# Antibody Fv designs against ribosomal protein bS16

The starting design is an antibody Fv that sits on a largely aromatic patch of small ribosomal subunit protein bS16 from Riesia, with VH on a helix and VL against a neighboring loop. All structures and outcomes here are computational predictions, with nothing measured in a lab. Numbering runs sequentially along each chain, not by an antibody convention.

Target: MVIVKLARFGKKKNPFYKIVVTDRKYVRNGCFIEKIGFFDPIFSSKKKNFLQIKMDRLQYWKDQGAIFSEKVKWIVKTMRKSDFSKT

Starting design: VH: DVQLVESGGGLVQPGGSRKLSCAASGFTLNDYLIHWVRQAPEMGLEWVAYIFILFDLTYYGDTVKGRFTISRDNPKNTLFLQMTSLRSEDTAMYYCARPKGETLREIYAMDYWGQGTSVTVSS VL: NIMLTQSPSSLAVSAGERVTMSCKSTQSLYSEAFKENLLAWYQQKPGQSPKLLIYWASTRASGVPDRFTGSGSGTDFTLTINSVQPEDLAVYYCHQGLDGHTFGGGTKLEIK

Structure prediction before any mutation:
Amino acid sequence: MVIVKLARFGKKKNPFYKIVVTDRKYVRNGCFIEKIGFFDPIFSSKKKNFLQIKMDRLQYWKDQGAIFSEKVKWIVKTMRKSDFSKT
Amino acid sequence: DVQLVESGGGLVQPGGSRKLSCAASGFTLNDYLIHWVRQAPEMGLEWVAYIFILFDLTYYGDTVKGRFTISRDNPKNTLFLQMTSLRSEDTAMYYCARPKGETLREIYAMDYWGQGTSVTVSS
Amino acid sequence: NIMLTQSPSSLAVSAGERVTMSCKSTQSLYSEAFKENLLAWYQQKPGQSPKLLIYWASTRASGVPDRFTGSGSGTDFTLTINSVQPEDLAVYYCHQGLDGHTFGGGTKLEIK
Repeated sequence: MVIVKLARFGKKKNPFYKIVVTDRKYVRNGCFIEKIGFFDPIFSSKKKNFLQIKMDRLQYWKDQGAIFSEKVKWIVKTMRKSDFSKT
Repeated sequence: DVQLVESGGGLVQPGGSRKLSCAASGFTLNDYLIHWVRQAPEMGLEWVAYIFILFDLTYYGDTVKGRFTISRDNPKNTLFLQMTSLRSEDTAMYYCARPKGETLREIYAMDYWGQGTSVTVSS
Repeated sequence: NIMLTQSPSSLAVSAGERVTMSCKSTQSLYSEAFKENLLAWYQQKPGQSPKLLIYWASTRASGVPDRFTGSGSGTDFTLTINSVQPEDLAVYYCHQGLDGHTFGGGTKLEIK
């Protein structure tokens, strides 16, 4: 079972997330199939690059039947809604 | 159908405590960054704090940091603002507000506001 | 900390007149991440909660009449009401969401 989730890095009051693809069957601490982005959840819009996703890699894993965590679902929704509101 | 209702205001002595409620209906709090904003009499608006439940994140303005705490009751779709060590400058109408939408570009603008609840800190 | 300065603090005009009010920021409000200026305008009528008028400096919120126009970028922003109506009596606040959240001091609009 392939899962797209957030992997936490950083300090207790300063979280930073990498968006990672993992296999639940082979999941061990820190093991990833692929890192496809990052998210810094401190919403001071002053930071230029607080969220980045390789959208082509996200779509590839979605097509392979990967399951998205709730946090990843939110991130994808917020990114796609901004990009696809017209189409 | 989106509604925010504040309650729990009233008269409080300096140094006292008060717990405000913000009850949400028509949407799930978990998906939005929710703000607390206050307005002192004859004064402008001041941002107080926000919470983003999905990420378990809270942030507070400098004037209230260390004295105010946001908590939640997810089954009741309700937020709380616990205020302690109250001062006269905390006298204000307190609002909770929801952003325009869920997207990162939309979370800063506050489109839905409650009616407010009044807190008076008087000696 | 980003500070917002609104001017004038108050003004009075006759119905039908054009009104312009200013919001100046101590720092640019342009977000490279969003490619937008993170400035909003709110209207607060007497005894009411604030109502969102403008976001992204110039985009009208849903249901806001065309007479309200936001403009500006960077550090200098303007709210214009082209033909003021009696119901526009309110205090108008600008708000930045680039770094924390800050409101301006407000501009009180009165109708003669």

In CDR-H2, VH Phe52, Leu54 and Phe55 gather around target Trp74, with Phe55 also reaching Leu6, Tyr17, Phe39 and Lys71. In CDR-H3, VH Leu104 lies against target Phe43, Phe50, Leu51, Trp74 and Thr78, and VH Glu102 forms a salt bridge with target Lys77. VL meets the target loop between Ser45 and Phe50. This is the first working design, and each trial is compared with the working design current at the time.

Trial 1. VH Leu54Trp/Leu104Met with VL Leu98Thr is strongly disfavored by the calculation and is dropped. The original leucines rest on target Lys71 and Trp74 (VH 54), the hydrophobic patch around target Phe43 (VH 104), and target Ser45 and Lys46 (VL 98). The variant has no reliable pose, so its contacts are unknown. Both VH replacements stay hydrophobic, which suggests that shape may matter too.

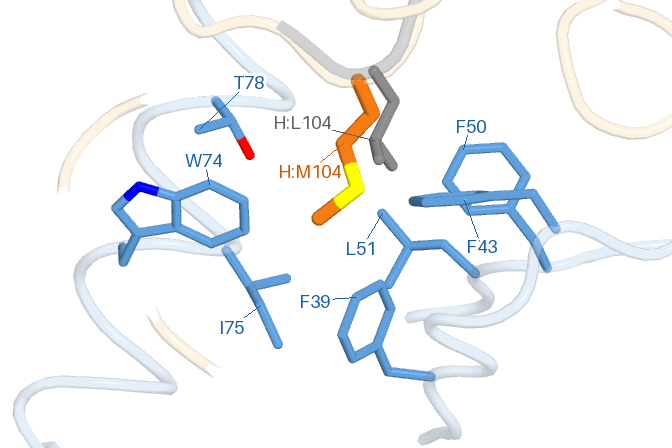
VH Leu104Met near target Phe43, Phe50, Leu51 and Trp74, with the old side chain gray, the new one orange and target residues blue. Only one of the repeated predictions is pictured each time, with dashes for its possible hydrogen bonds; the text goes by what most predictions agree on, which may be fewer bonds.

Trial 2. With VH Leu33Ser/Leu57Asn/Thr103Ile and VL Ala33Glu, predicted affinity falls sharply, and the working design stands. Three nonpolar contacts are offered polar side chains: VH 33 on target Phe43, VH 57 on target Pro41 and VL 33 on target Phe50. VH Thr103 lay along target Thr78 and Lys81. The model cannot place the variant with confidence; lost hydrophobic packing is a plausible cause.

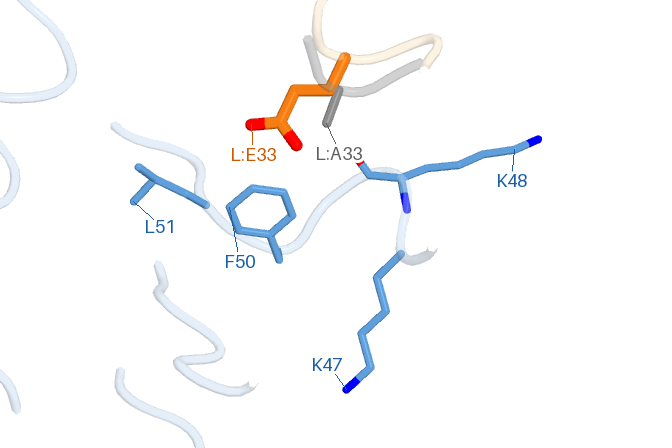
VL Ala33Glu, overlaid on the earlier pose, near target Lys47, Lys48, Phe50 and Leu51.

Trial 3. VH Phe55Arg/Arg105Gln with VL Ser31Gly/Leu98Thr is predicted to bind far worse and is not kept. No dependable pose emerges. VH Arg105 and VL Ser31 only graze the target, whereas VH Phe55 fills a site lined by target Leu6, Tyr17, Phe39 and Trp74. A charge there, beside target Lys71, is the likeliest problem, though VL Leu98Thr may contribute.

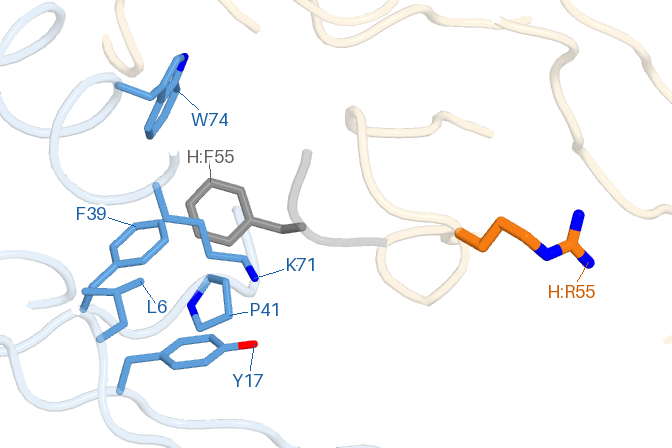
VH Phe55Arg, overlaid on the earlier pose, among target Leu6, Tyr17, Phe39, Lys71 and Trp74.

Trial 4. VH Leu33Asn/Phe52Ser with VL Leu38Phe lowers predicted affinity greatly and is set aside. Both original VH residues contact target Phe43, and VH Phe52 also covers target Trp74; VL Leu38 merely brushes target Ser45. The new pose is uncertain, but small polar side chains would be expected to cover these rings poorly.

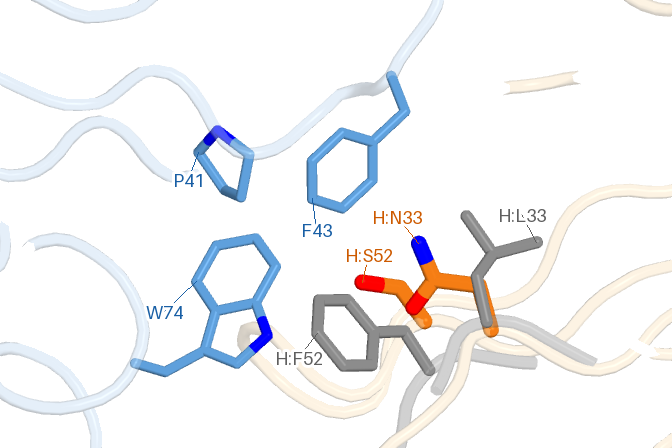
VH Phe52Ser and Leu33Asn, overlaid on the earlier pose, near target Pro41, Phe43 and Trp74.

Trial 5. VH Leu33Tyr/Glu102Pro/Arg105His with VL Leu98Ile leaves predicted affinity about level, so the working design is unchanged. In a shifted pose, VH Tyr33 keeps the contact with target Phe43 and adds a hydrogen bond to the backbone of target Pro41. VH Pro102 gives up the salt bridge but bonds through its backbone to target Trp74, and VH His105 settles on target Ser82 and Ser85. VL 98 leaves target Ser45 and Lys46, and VH Phe52 loses target Phe43. Gains and losses may cancel.

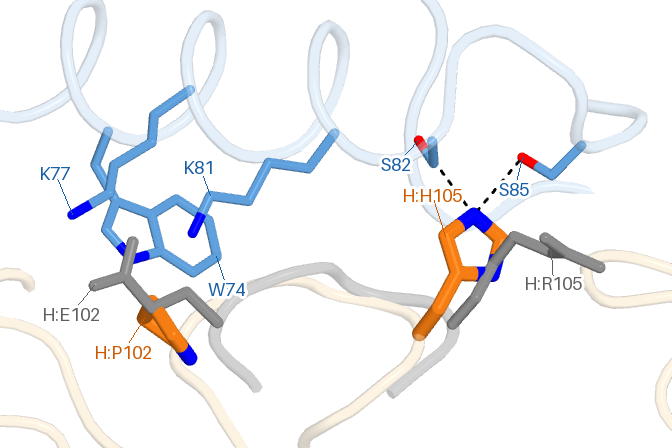
VH Glu102Pro and Arg105His near target Trp74, Lys77, Ser82 and Ser85.

Trial 6. VH Ile107Leu with VL Phe34Ile/Asp99Glu is neither favored nor disfavored by the calculation, and is not adopted. VH 107 and VH Phe52 come off target Phe43, while VL 34 moves onto it from target Ser45 and Phe50. The longer VL Glu99 loses the salt bridge that aspartate made with target Lys46, which suggests that this ion pair is dispensable.

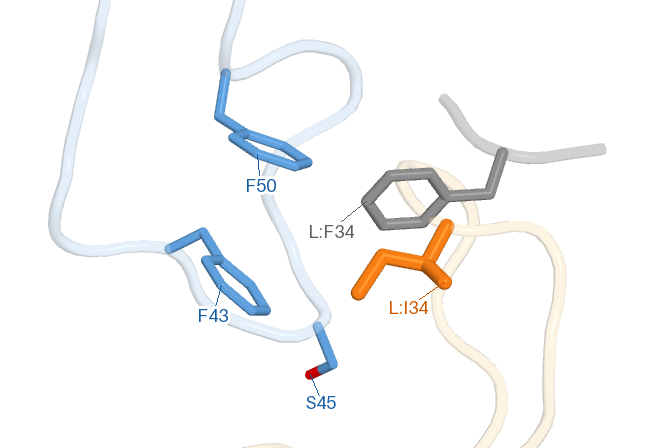
VL Phe34Ile near target Phe43, Ser45 and Phe50.

Trial 7. VH Leu57Ile/Glu102Leu/Thr103Leu with VL Phe34Val is predicted to bind about as well as the working design, which stays. VH Ile57 holds target Pro41, VL Val34 retains target Phe50, and VH Leu103 extends to target Ser82. VH Leu102 lies on target Lys77 without a salt bridge, as the lysine's hydrocarbon stem allows. VH Asn30 and Leu54 pick up target Glu70, perhaps offset by VH Leu104 leaving target Trp74 and Thr78 and VH Tyr59 leaving target Ile42.

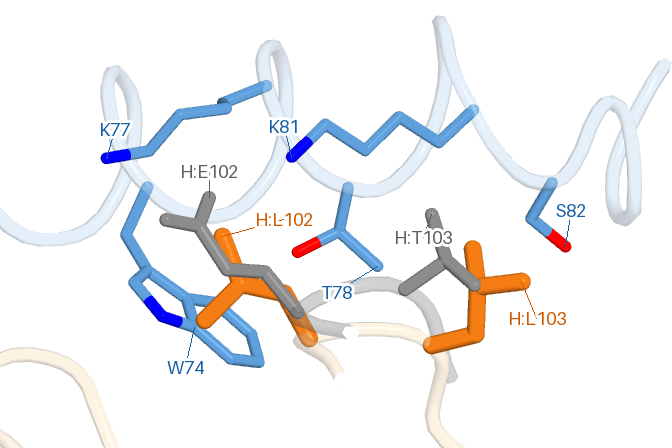
VH Glu102Leu and Thr103Leu near target Lys77, Thr78, Lys81 and Ser82.

Trial 8. For VH Tyr50Leu/Leu54Val/Phe55Trp/Leu104Trp, predicted affinity falls steeply, and none is retained. VH Tyr50 only skims target Phe43, but the other three original residues surround target Trp74. Two bulky indoles and a shorter valine could spoil that fit, although the model gives no trustworthy pose in which to check.

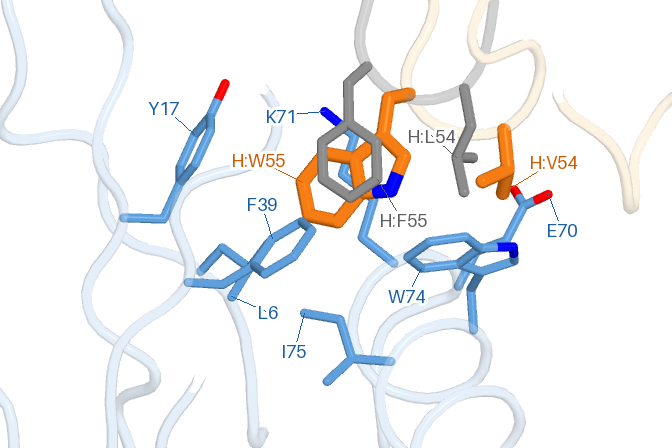
VH Phe55Trp and Leu54Val near target Tyr17, Phe39, Lys71 and Trp74.

Trial 9. The calculation heavily disfavors VH Phe52Leu/Leu54Glu/Leu57Phe/Leu104Ile, and the set is discarded. It alters three contacts with target Trp74 and one with target Pro41, leaving the pose unresolved. Glutamate at VH 54 would bring charge against the indole, and isoleucine at VH 104 branches closer to the backbone than leucine. Either could be costly.

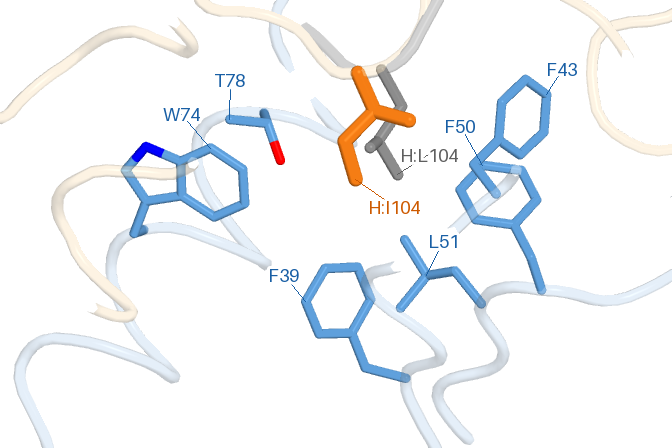
VH Leu104Ile among target Phe43, Phe50, Leu51, Trp74 and Thr78.

Trial 10. VH Phe52Gln/Leu104Ile with VL Leu98His/Gly100Asp is predicted to bind much worse and goes no further. VL Gly100 has no stable contact to lose, while VL Leu98 lay on target Ser45 and Lys46. The two VH replacements change residues that touch both target Phe43 and Trp74, making them reasonable suspects, but no credible pose is available.

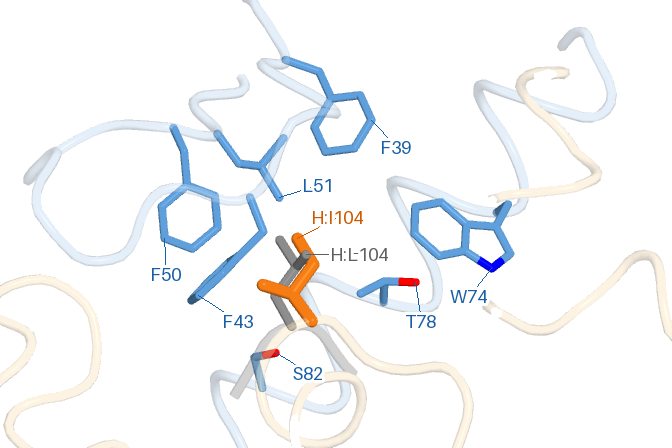
VH Leu104Ile near target Phe39, Phe43, Leu51 and Trp74.

Trial 11. With VH Asp31Tyr/Glu102Ile/Ala109Leu, predicted affinity rises, and the variant becomes the working design. VH Asp31 offered only a backbone hydrogen bond to target Trp74; tyrosine lays its ring on that indole and hydrogen-bonds to target Glu70. VH Ile102 rests on target Lys77 without the salt bridge, and VH Leu109 makes no lasting contact. As the pose shifts, VH Leu104 trades target Phe50 for Phe39, VL Asp99 engages target Ser44 and Ser45, and VH Phe52 and Tyr59 release target Phe43 and Ile42, respectively. The tyrosine is an attractive explanation, but it is not tested alone.

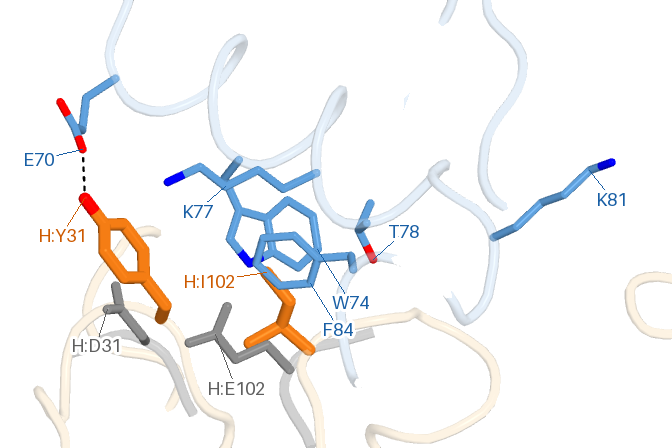
VH Glu102Ile and Asp31Tyr near target Glu70, Trp74, Lys77 and Thr78.

Trial 12. VH Tyr31Ala/Leu54Val/Phe55Trp with VL Leu98Thr is strongly disfavored by the calculation, and the trial 11 design stands. Alanine cannot supply the ring and hydroxyl that met target Trp74 and Glu70. The other replacements all appeared in earlier variants that, like this one, lacked a reliable pose, so the loss cannot be pinned on VH 31.

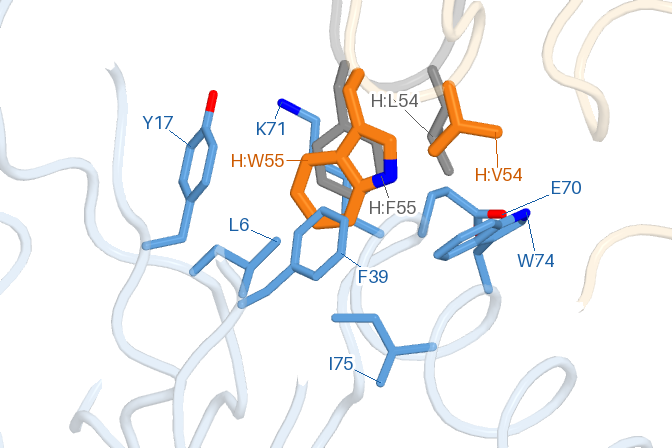
VH Phe55Trp and Leu54Val near target Leu6, Phe39, Glu70 and Trp74.

Trial 13. VH Phe52Gln/Leu54Tyr/Leu104Val with VL Leu98Ile brings a large fall in predicted affinity and is dropped. The model again finds no convincing placement. All three original VH residues touch target Trp74, and valine may be too short to span target Phe39, Phe43 and Leu51 as leucine does. VL Leu98Ile, at target Ser45, is less suspect because trial 5 accommodated it.

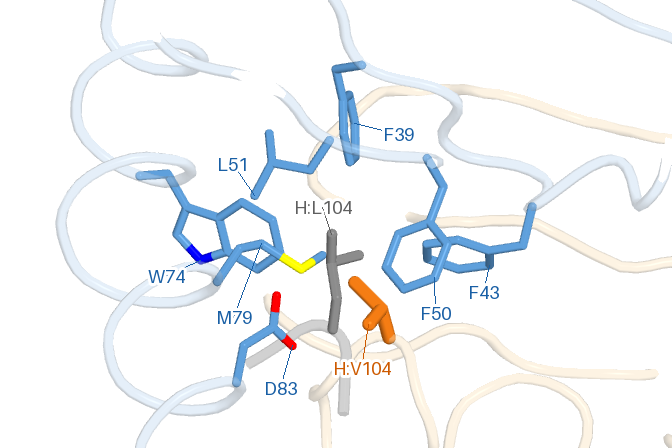
VH Leu104Val near target Phe39, Phe43, Leu51 and Trp74.

Trial 14. VH Phe52Leu/Thr58Ile/Glu106Lys with VL Gly97Ile is predicted to bind better and is carried forward. VH Leu52 preserves the contact with target Trp74, so this position need not be aromatic, and Phe52Leu may not have been the trouble in trial 9. VH Lys106 comes just within reach of target Asp83, a better charge match than glutamate. Neither new isoleucine holds a contact. The pose shifts, adding packing of VH Tyr31 on target Glu70, VH Phe55 on target Ile75 and VH Ile102 on target Trp74. VH Leu104 loses target Phe39 and its backbone bond to target Thr78, and VL Asp99 loses packing on target Ser44. Closer seating on the helix may account for the gain.

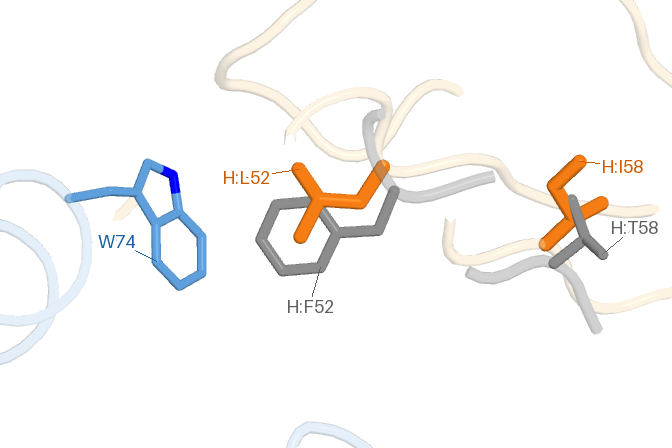
VH Phe52Leu and Thr58Ile with target Trp74.

Trial 15. VH Leu29Ile/Ile53Pro with VL Ser31Ala/Ile97Gly is favored by the calculation and becomes the working design. The restored VL Gly97 just reaches target Phe43, and the others make no stable contact before or after. Elsewhere, VH Tyr59 bonds to the backbone of target Lys13 and VH Ile102 gains target Thr78. VH Thr103 swaps packing on target Arg80 and Asp83 for a hydrogen bond to the Arg80 backbone, and VH Leu104 is off target Phe50. Direct contacts do not explain the gain; altered loop shape might.

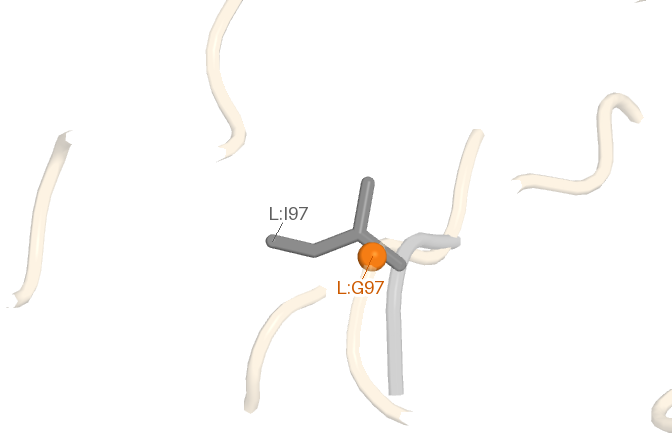
Close-up of VL Ile97Gly, with no target residue near enough to draw.

Trial 16. With VH Gly101Asn/Thr103Arg/Ile107Leu, predicted affinity holds steady, and the working design is kept. VH 101 loses its faint contact with target Asp83 and Ser85. VH Arg103 forfeits threonine's hydrogen bonds to target Arg80 and Asp83, and VH Leu107 only grazes target Trp74, where isoleucine lay on both it and Phe43. The contacts do not show why these losses cost so little.

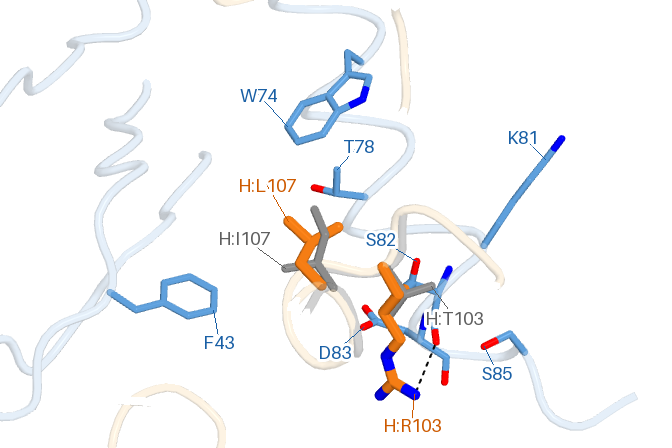
VH Thr103Arg and Ile107Leu near target Phe43, Trp74, Thr78 and Asp83.

The best design overall is that of trial 15, which has a confidently modelled interface and is predicted to bind far better than the start. It carries VH Leu29Ile/Asp31Tyr/Phe52Leu/Ile53Pro/Thr58Ile/Glu102Ile/Glu106Lys/Ala109Leu and VL Ser31Ala.

Final design: VH: DVQLVESGGGLVQPGGSRKLSCAASGFTINYYLIHWVRQAPEMGLEWVAYILPLFDLIYYGDTVKGRFTISRDNPKNTLFLQMTSLRSEDTAMYYCARPKGITLRKIYLMDYWGQGTSVTVSS VL: NIMLTQSPSSLAVSAGERVTMSCKSTQSLYAEAFKENLLAWYQQKPGQSPKLLIYWASTRASGVPDRFTGSGSGTDFTLTINSVQPEDLAVYYCHQGLDGHTFGGGTKLEIK

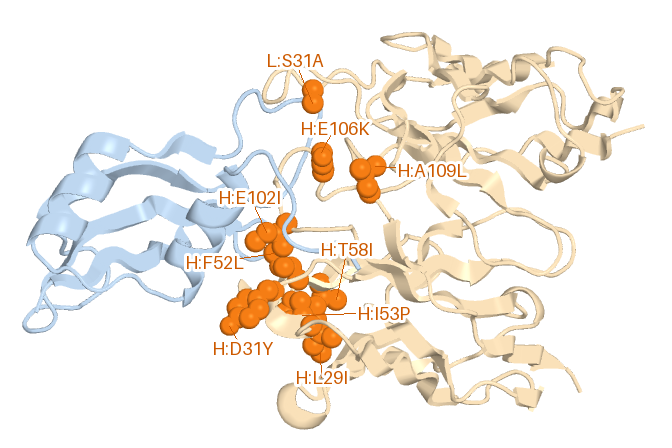
The whole final complex, with the target pale blue, the binder pale orange and side chains that differ from the start as orange spheres.

The predictions favor hydrophobic cover for target Trp74 and Phe43. Around Trp74, that means tyrosine at VH 31, which also bonds to target Glu70, leucine or phenylalanine at VH 52, leucine at VH 54, and isoleucine at VH 102, where a salt bridge to target Lys77 appears unnecessary. VH Phe55 fills the site by target Leu6, Tyr17 and Phe39. VH Leu104 rests on target Phe43, and VH Ile107 and VL Phe34 add cover on that ring.

At the rim, the favored design uses polar partners: VH Thr103 and Lys106 for target Asp83, and VL Gln27 and Asp99 for target Ser45. VH 103, VH 107, VL 34 and VL 99 each tolerate some replacement.

The calculations argue against polar side chains at VH 52, small polar ones at VH 33, and changes to VH Leu54, Phe55 or Leu104, even conservative ones. Every variant containing such a replacement is predicted to bind far worse, though each carries several replacements, so the case against any single one remains an inference.